User: The target is a pyridoxamine 5'-phosphate oxidase N-terminal domain-containing protein from Actinomycetes.

Target sequence: MARLTDEVRRLFDDKNFAVLSTVEPDGAPHSTVVWVKRDEDDLLFALPRSRRKTANLYRDPRVSVAIFDPAGPYESVQVQGVAALQDDPDGTLIDELSHEYTGGPYPGFAGPNPEWVIARVTVEKVFSPWPA

Starting minibinder: GDDEDEEDEKEQVWNIVAVIVQHALRELRKRKENGEGAAAIEEIVSEETLKSRFKYVLILLGLDVDKYLEEMYAYAKEQLDERAAEVLSSN

Expert: Every structure and outcome here comes from comparing predicted complexes, not from measurement.

User: The first candidate has N15Y, I16P and R26I, all in the binder's first helix. Asn15 hydrogen-bonds to the backbone of target Val33 and rests against Trp35, Ile16 grazes target Phe17 and Val33, and Arg26 hydrogen-bonds to the backbone of target Asp14. What happens?

Expert: Predicted binding is reduced, and the binder's placement becomes uncertain. Proline may disrupt the helix, though any of the three mutations could be responsible.

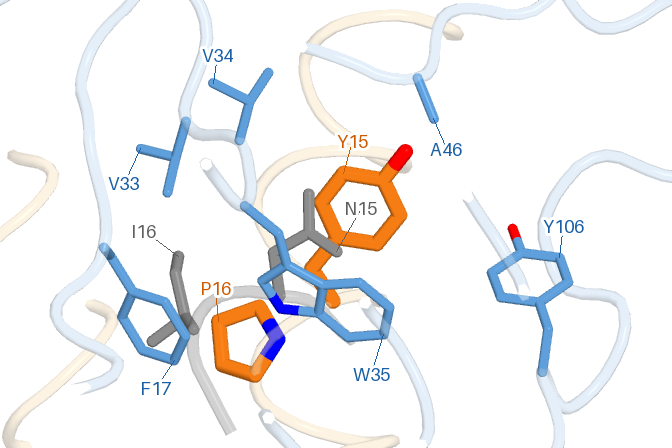
N15Y and I16P near target Phe17, Val33 and Trp35, with old side chains gray, new ones orange and target residues blue. These views use one predicted model apiece and draw its polar contacts as dashes; the text counts only contacts that most of the models share.

User: What about E4N, E11P and R83H? Glu4 brushes target Ser50, Glu11 forms salt bridges with target Arg51 and Lys53, and Arg83 hydrogen-bonds to the backbone of target Thr102.

Expert: The modelled interaction gets weaker, with no reliable arrangement. E11P is a plausible cause, since it removes a complementary charge and puts proline in a helix.

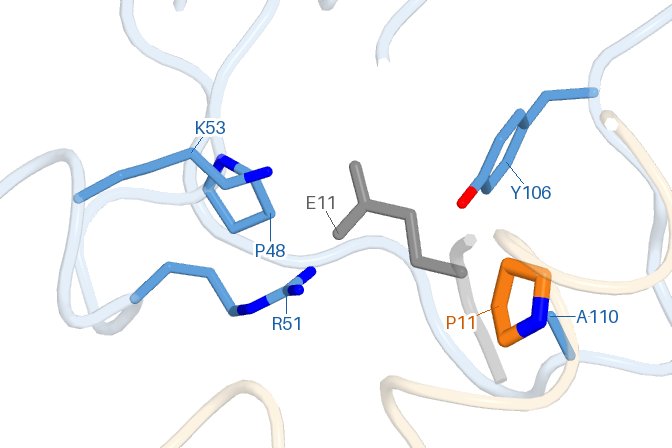
E11P beside target Arg51 and Lys53.

User: Next are W14M, H23Y and E71V. Trp14 lies against target Trp35, Thr102, Tyr106, Pro107 and Phe109. His23 hydrogen-bonds to target Asn16 and the Lys15 backbone, and meets Pro70. Glu71 has no lasting partner.

Expert: The set is predicted to weaken binding, and its contacts cannot be trusted. Methionine may fill the aromatic patch poorly, or tyrosine may not reproduce histidine's hydrogen bonds.

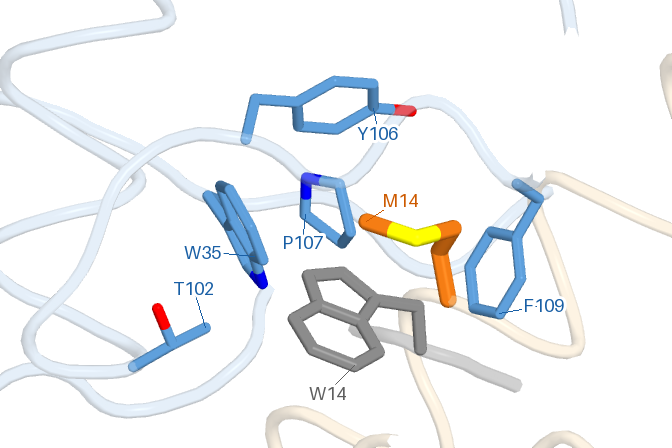
W14M among target Trp35, Tyr106, Pro107 and Phe109.

User: And D5K with Q12R? Asp5 pairs with target Arg52, while Gln12 sits against target Thr32 and Val33, hydrogen-bonding to the latter's backbone.

Expert: They are predicted to be damaging, leaving the docking unclear. Both add positive charge near a basic stretch of the target, so repulsion is likely.

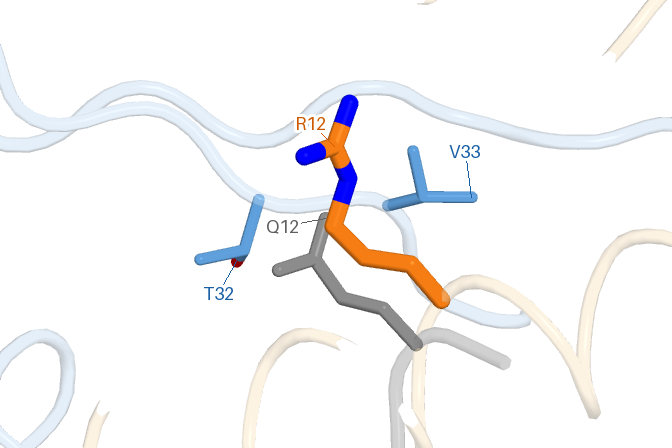
Q12R near target Thr32 and Val33.

User: Consider E4R, E11D and V57S. Glu4 skims target Ser50, Glu11 pairs with target Arg51 and Lys53, and Val57, in the third helix, grazes target Phe17.

Expert: Predicted binding drops, without a dependable placement. Aspartate keeps the charge but may lack the reach, and the new arginine could repel the target's basic loop.

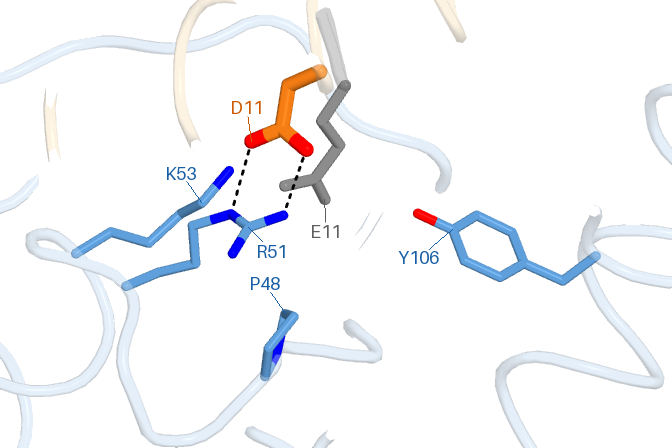
E11D beside target Arg51 and Lys53.

User: How do R26Q and E71D fare? Arg26 bonds to the backbone of target Asp14, and Glu71 has no consistent contact.

Expert: The modelled interaction weakens, and its geometry is uncertain. Losing a positive charge near the target's aspartate seems the likelier cause, though it is not tested alone.

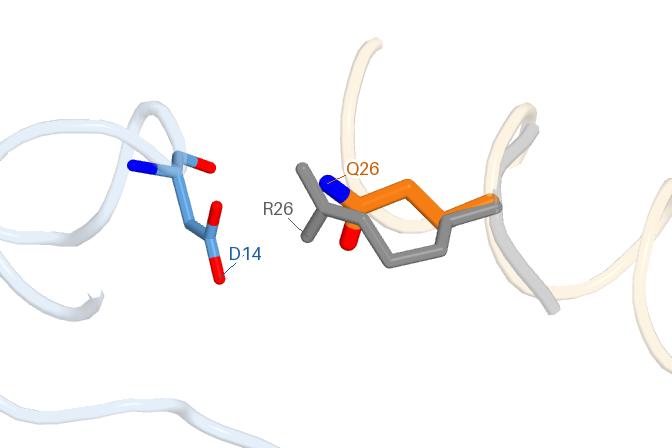
R26Q near target Asp14, overlaid on the reference's pose.

User: Now D8W, Q12N and R26Y. Asp8 forms salt bridges with target Arg51 and Lys53, while Gln12 and Arg26 bond to the target backbone at Val33 and Asp14, respectively.

Expert: These are predicted to weaken binding, and no clear docking emerges. Replacing charged side chains with bulky rings probably sacrifices useful polar contacts.

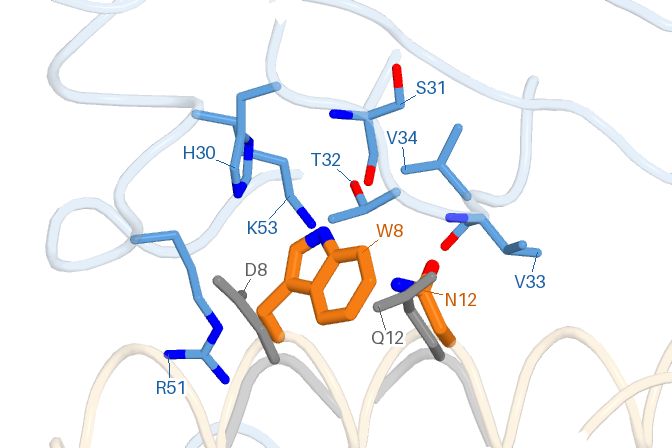
D8W and Q12N near target Thr32, Val33, Arg51 and Lys53, overlaid on the reference's pose.

User: What of D8E, A18G and V19I? Asp8 pairs with target Arg51 and Lys53, Ala18 touches target Trp35 and Tyr101, and Val19 meets target Asn16, Phe17 and Tyr101.

Expert: Predicted binding is improved, and this becomes the reference. Glu8 gives up the salt bridges but hydrogen-bonds to target His30 and lies along Thr32 and Arg51. Gly18 makes only light contact, while Ile19 additionally reaches target Trp35. Binder Asn15 gains a backbone hydrogen bond to that tryptophan, and binder Glu4 pairs with target Arg51, though binder Tyr75 leaves target Phe109. The helix may seat more snugly, but the credit cannot be divided.

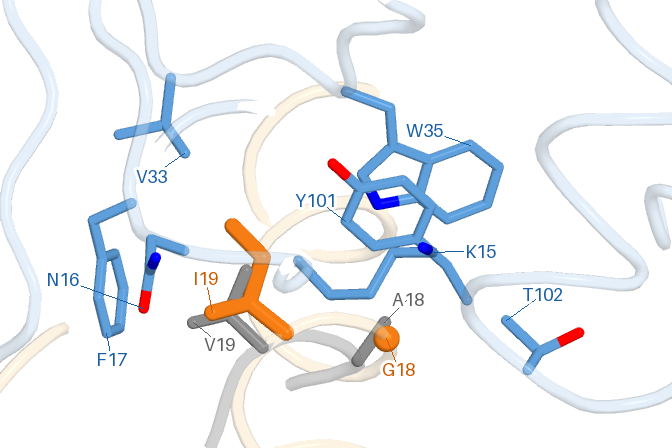
V19I and A18G near target Phe17, Trp35 and Tyr101.

User: From there, what do E4F and I19L do? Glu4 touches target Ser50 and pairs with Arg51, and Ile19 nestles among target Asn16, Phe17, Trp35 and Tyr101.

Expert: Predicted binding falls sharply, and the placement is unreliable. Phenylalanine cannot form the salt bridge, and leucine's different branching may fit the hollow less well.

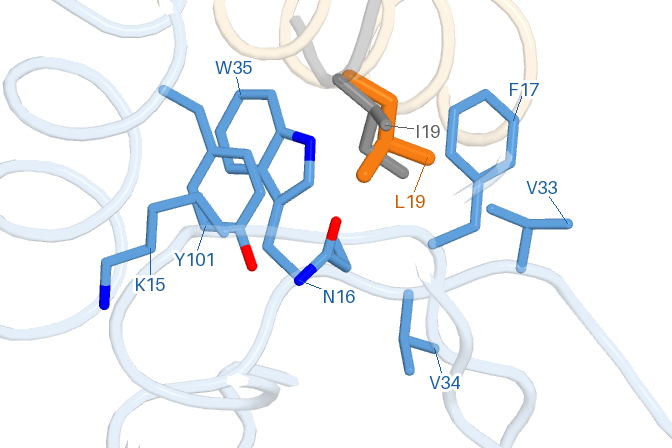
I19L among target Asn16, Phe17, Trp35 and Tyr101.

User: Then W14F and Q79L? Trp14 contacts target Trp35, Tyr106, Pro107 and Phe109, and Gln79, in the fourth helix, leans on target Thr102.

Expert: The modelled interaction gets stronger, so both are carried forward. Each new residue keeps the same partners, and binder Glu4 gains a hydrogen bond to target Ser50. A smaller ring may fit the aromatic patch more easily, or leucine may suit the threonine's methyl group.

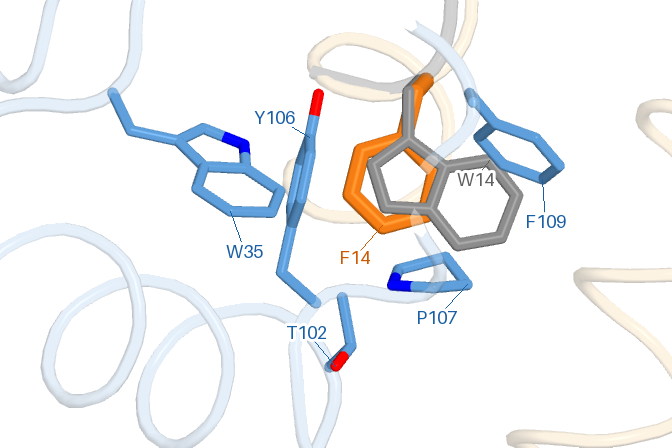
W14F among target Trp35, Tyr106, Pro107 and Phe109.

User: What about R26D and L79S? Arg26 bonds to the backbone of target Asp14, and Leu79 rests on target Thr102.

Expert: The pair is predicted to be damaging. Ser79 keeps its contact and adds a hydrogen bond to the backbone of target Thr102, but Asp26 scarcely reaches target Asp14. Binder Gln22 and His23 also lose bonds to the target backbone. Like charges may be pushing this end of the helix away.

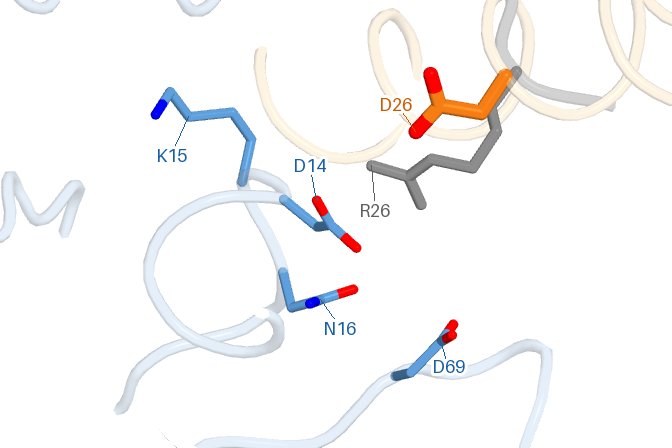
R26D near target Asp14 and Asp69.

User: Next come Q12S, V57L and D66E. Gln12 touches target Thr32 and bonds to the Val33 backbone, Val57 meets target Phe17, and Asp66 has no regular partner.

Expert: Predicted binding is reduced. Ser12 keeps the hydrogen bond but misses target Thr32, and Glu66 stays unengaged. Leu57 still touches target Phe17, while binder Ile20 no longer does. Serine may be too short, or leucine may crowd its neighbor.

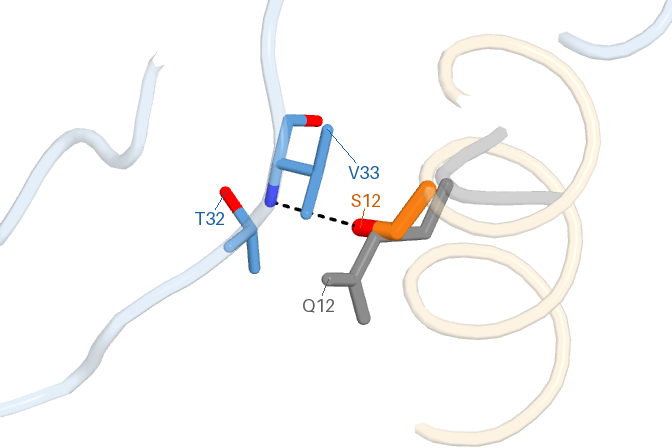
Q12S near target Thr32 and Val33.

User: And I16V with Q22W? Ile16 lies against target Phe17 and Val33. Gln22 touches target Lys15 and Tyr101, and hydrogen-bonds to the backbones of Glu100 and Tyr101.

Expert: They are predicted to strengthen binding, giving a new reference. Val16 retains only target Phe17, and Trp22 lies across target Asp14 and Lys15. Its broad ring against the lysine's long side chain may outweigh the hydrogen bonds lost here and at binder Arg26, although valine could contribute too.

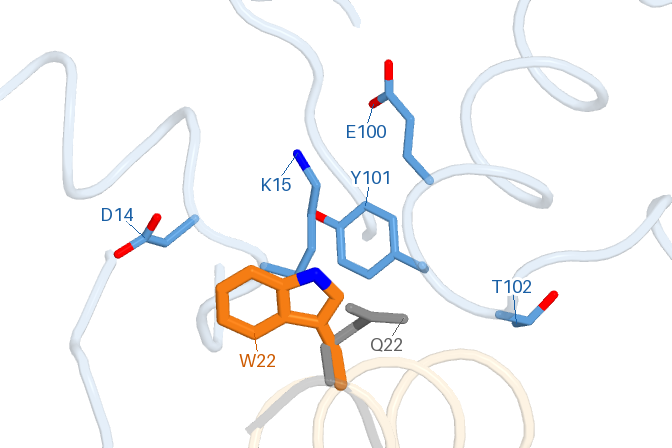
Q22W near target Asp14, Lys15, Glu100 and Tyr101.

User: How about E4T, G18V and I19W? Glu4 bonds to target Ser50 and Arg51, Gly18 skims target Trp35, Tyr101 and Thr102, and Ile19 sits among target Asn16, Phe17, Trp35 and Tyr101.

Expert: The modelled interaction gets much weaker, with no trustworthy docking. The larger side chains probably overfill a close-fitting surface, and threonine gives up the salt bridge.

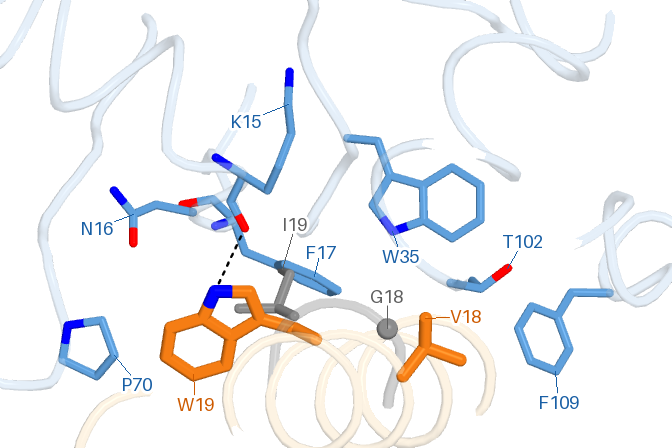
I19W and G18V near target Asn16, Phe17 and Trp35.

User: What do F14N and G18K do? Phe14 fills the patch around target Trp35, Tyr106, Pro107 and Phe109, and Gly18 lightly touches target Trp35, Tyr101 and Thr102.

Expert: They are predicted to be severely damaging, and the binder's position is unresolved. Asparagine likely leaves the hydrophobic patch poorly covered, while lysine brings bulk and charge into a tight space.

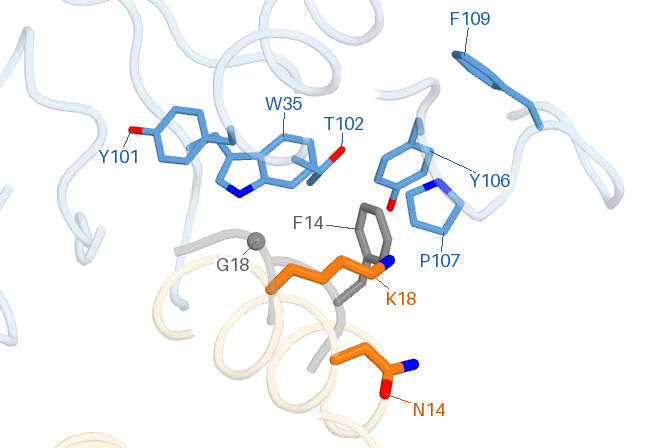
F14N and G18K near target Trp35, Tyr101, Tyr106 and Phe109.

User: Consider A38E, in the second helix, and Y75I, in the fourth. Neither old residue consistently touches the target in the reference.

Expert: Predicted binding is essentially unchanged, and the reference stays. Neither replacement engages the target, which probably explains the tolerance.

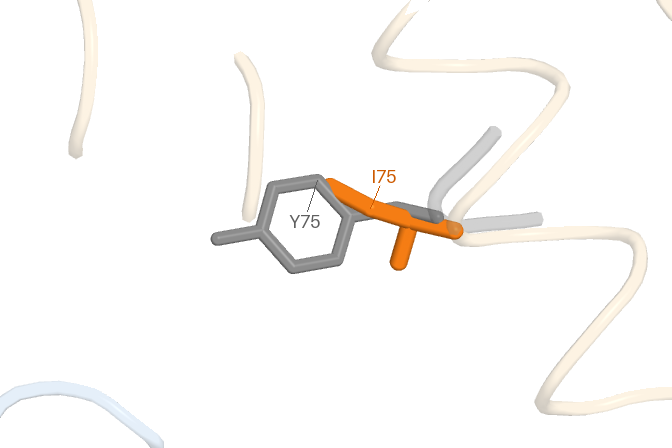
Y75I, with no target residue close enough to draw.

User: What about W22A and V57L? Trp22 covers target Asp14 and Lys15, and Val57 touches target Phe17.

Expert: Together they are predicted to weaken binding. Ala22 meets target Lys15 and Tyr101, and Leu57 keeps target Phe17. Binder Arg26 regains its bond to the target backbone, but binder Glu4 loses target Ser50 and Arg51. Losing the broad ring may matter, yet V57L appears in both this and an earlier unfavorable candidate.

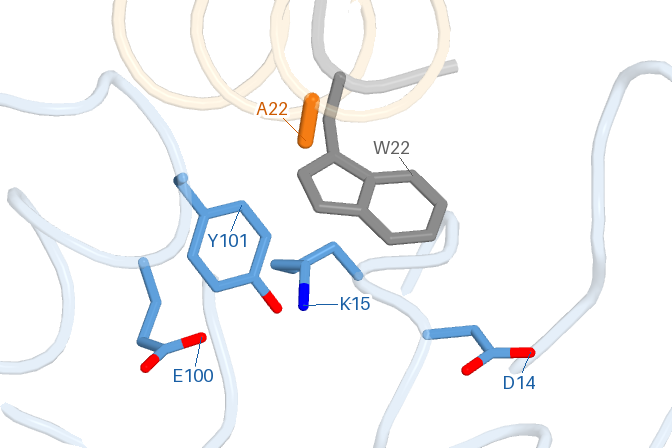
W22A near target Asp14, Lys15 and Tyr101.

User: And D5E with E11K? Asp5 pairs with target Arg52, and Glu11 with target Arg51 and Lys53.

Expert: Predicted binding is greatly reduced. Glu5 preserves its salt bridge, but Lys11 loses its partners and only brushes target Tyr106, Phe109 and Trp116. Binder Glu4 also lets go of the basic loop. The charge reversal is the likely cause.

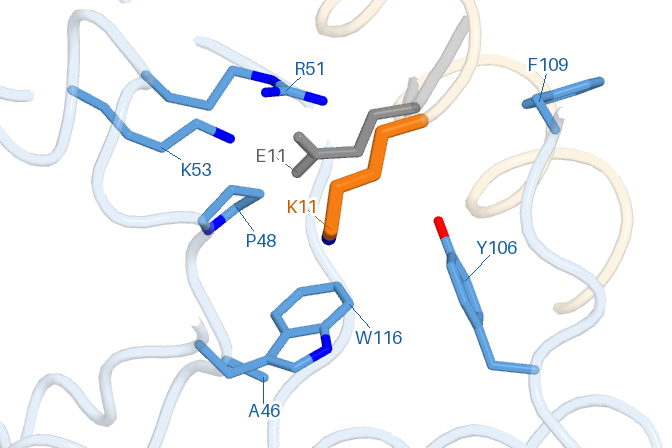
E11K near target Arg51, Lys53, Tyr106, Phe109 and Trp116.

User: What of Q12F, N15Y and L79Q? Gln12 and Asn15 bond to the backbone of target Val33, and also contact target Thr32 and Trp35, respectively. Leu79 rests on target Thr102.

Expert: The modelled interaction becomes far weaker, without a credible placement. Large rings probably cannot replace compact amides bonded to the target's backbone.

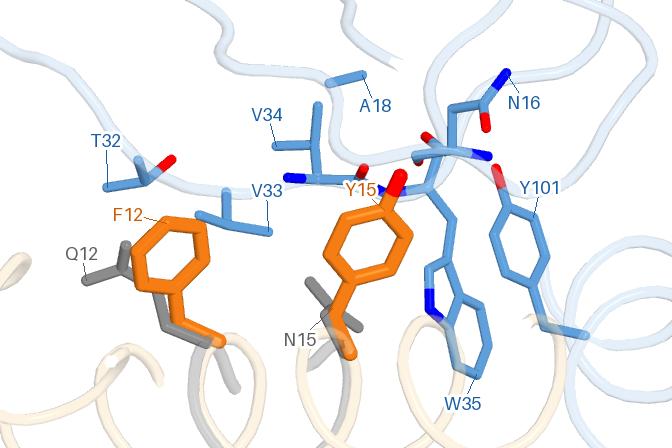
N15Y and Q12F near target Thr32, Val33 and Trp35, overlaid on the reference's pose.

User: Which design comes out best, and what does this target want?

Expert: The best carries D8E, W14F, I16V, A18G, V19I, Q22W and Q79L. Its predicted binding is far stronger than the start's, with a confidently modelled interface.

Final sequence: GDDEDEEEEKEQVFNVVGIIVWHALRELRKRKENGEGAAAIEEIVSEETLKSRFKYVLILLGLDVDKYLEEMYAYAKELLDERAAEVLSSN

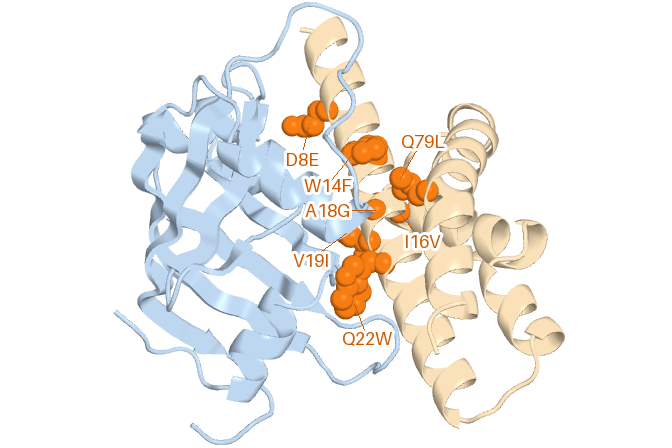
The final complex, with the target pale blue, the binder pale orange and side chains that differ from the start as orange spheres.

The predictions favor an interface carried by the binder's first helix, though grouped mutations make individual preferences tentative. Its beginning should be acidic, with Glu4, Asp5 and Glu11 facing target Arg51, Arg52 and Lys53, and Glu8 reaching target His30. Binder Gln12 and Asn15 supply hydrogen bonds to the target backbone around Val33.

In the middle, the models favor close hydrophobic fit: binder Phe14 in the patch by target Trp35, Tyr106 and Phe109, tiny Gly18 alongside, and Ile19 between target Phe17 and Tyr101. Farther along, binder Trp22 covers target Lys15, binder His23 bonds to target Asn16, and binder Arg26 forms salt bridges with target Asp14 and Asp69 in the final model. Binder Val16, Ile20 and Val57 surround target Phe17, while binder Leu79 and Arg83 support the contact at target Thr102.

The predictions argue against proline in the first helix, positive charge at its acidic beginning, replacing Arg26, a small polar residue at binder position 14, and extra bulk at binder positions 12, 15, 18 and 19.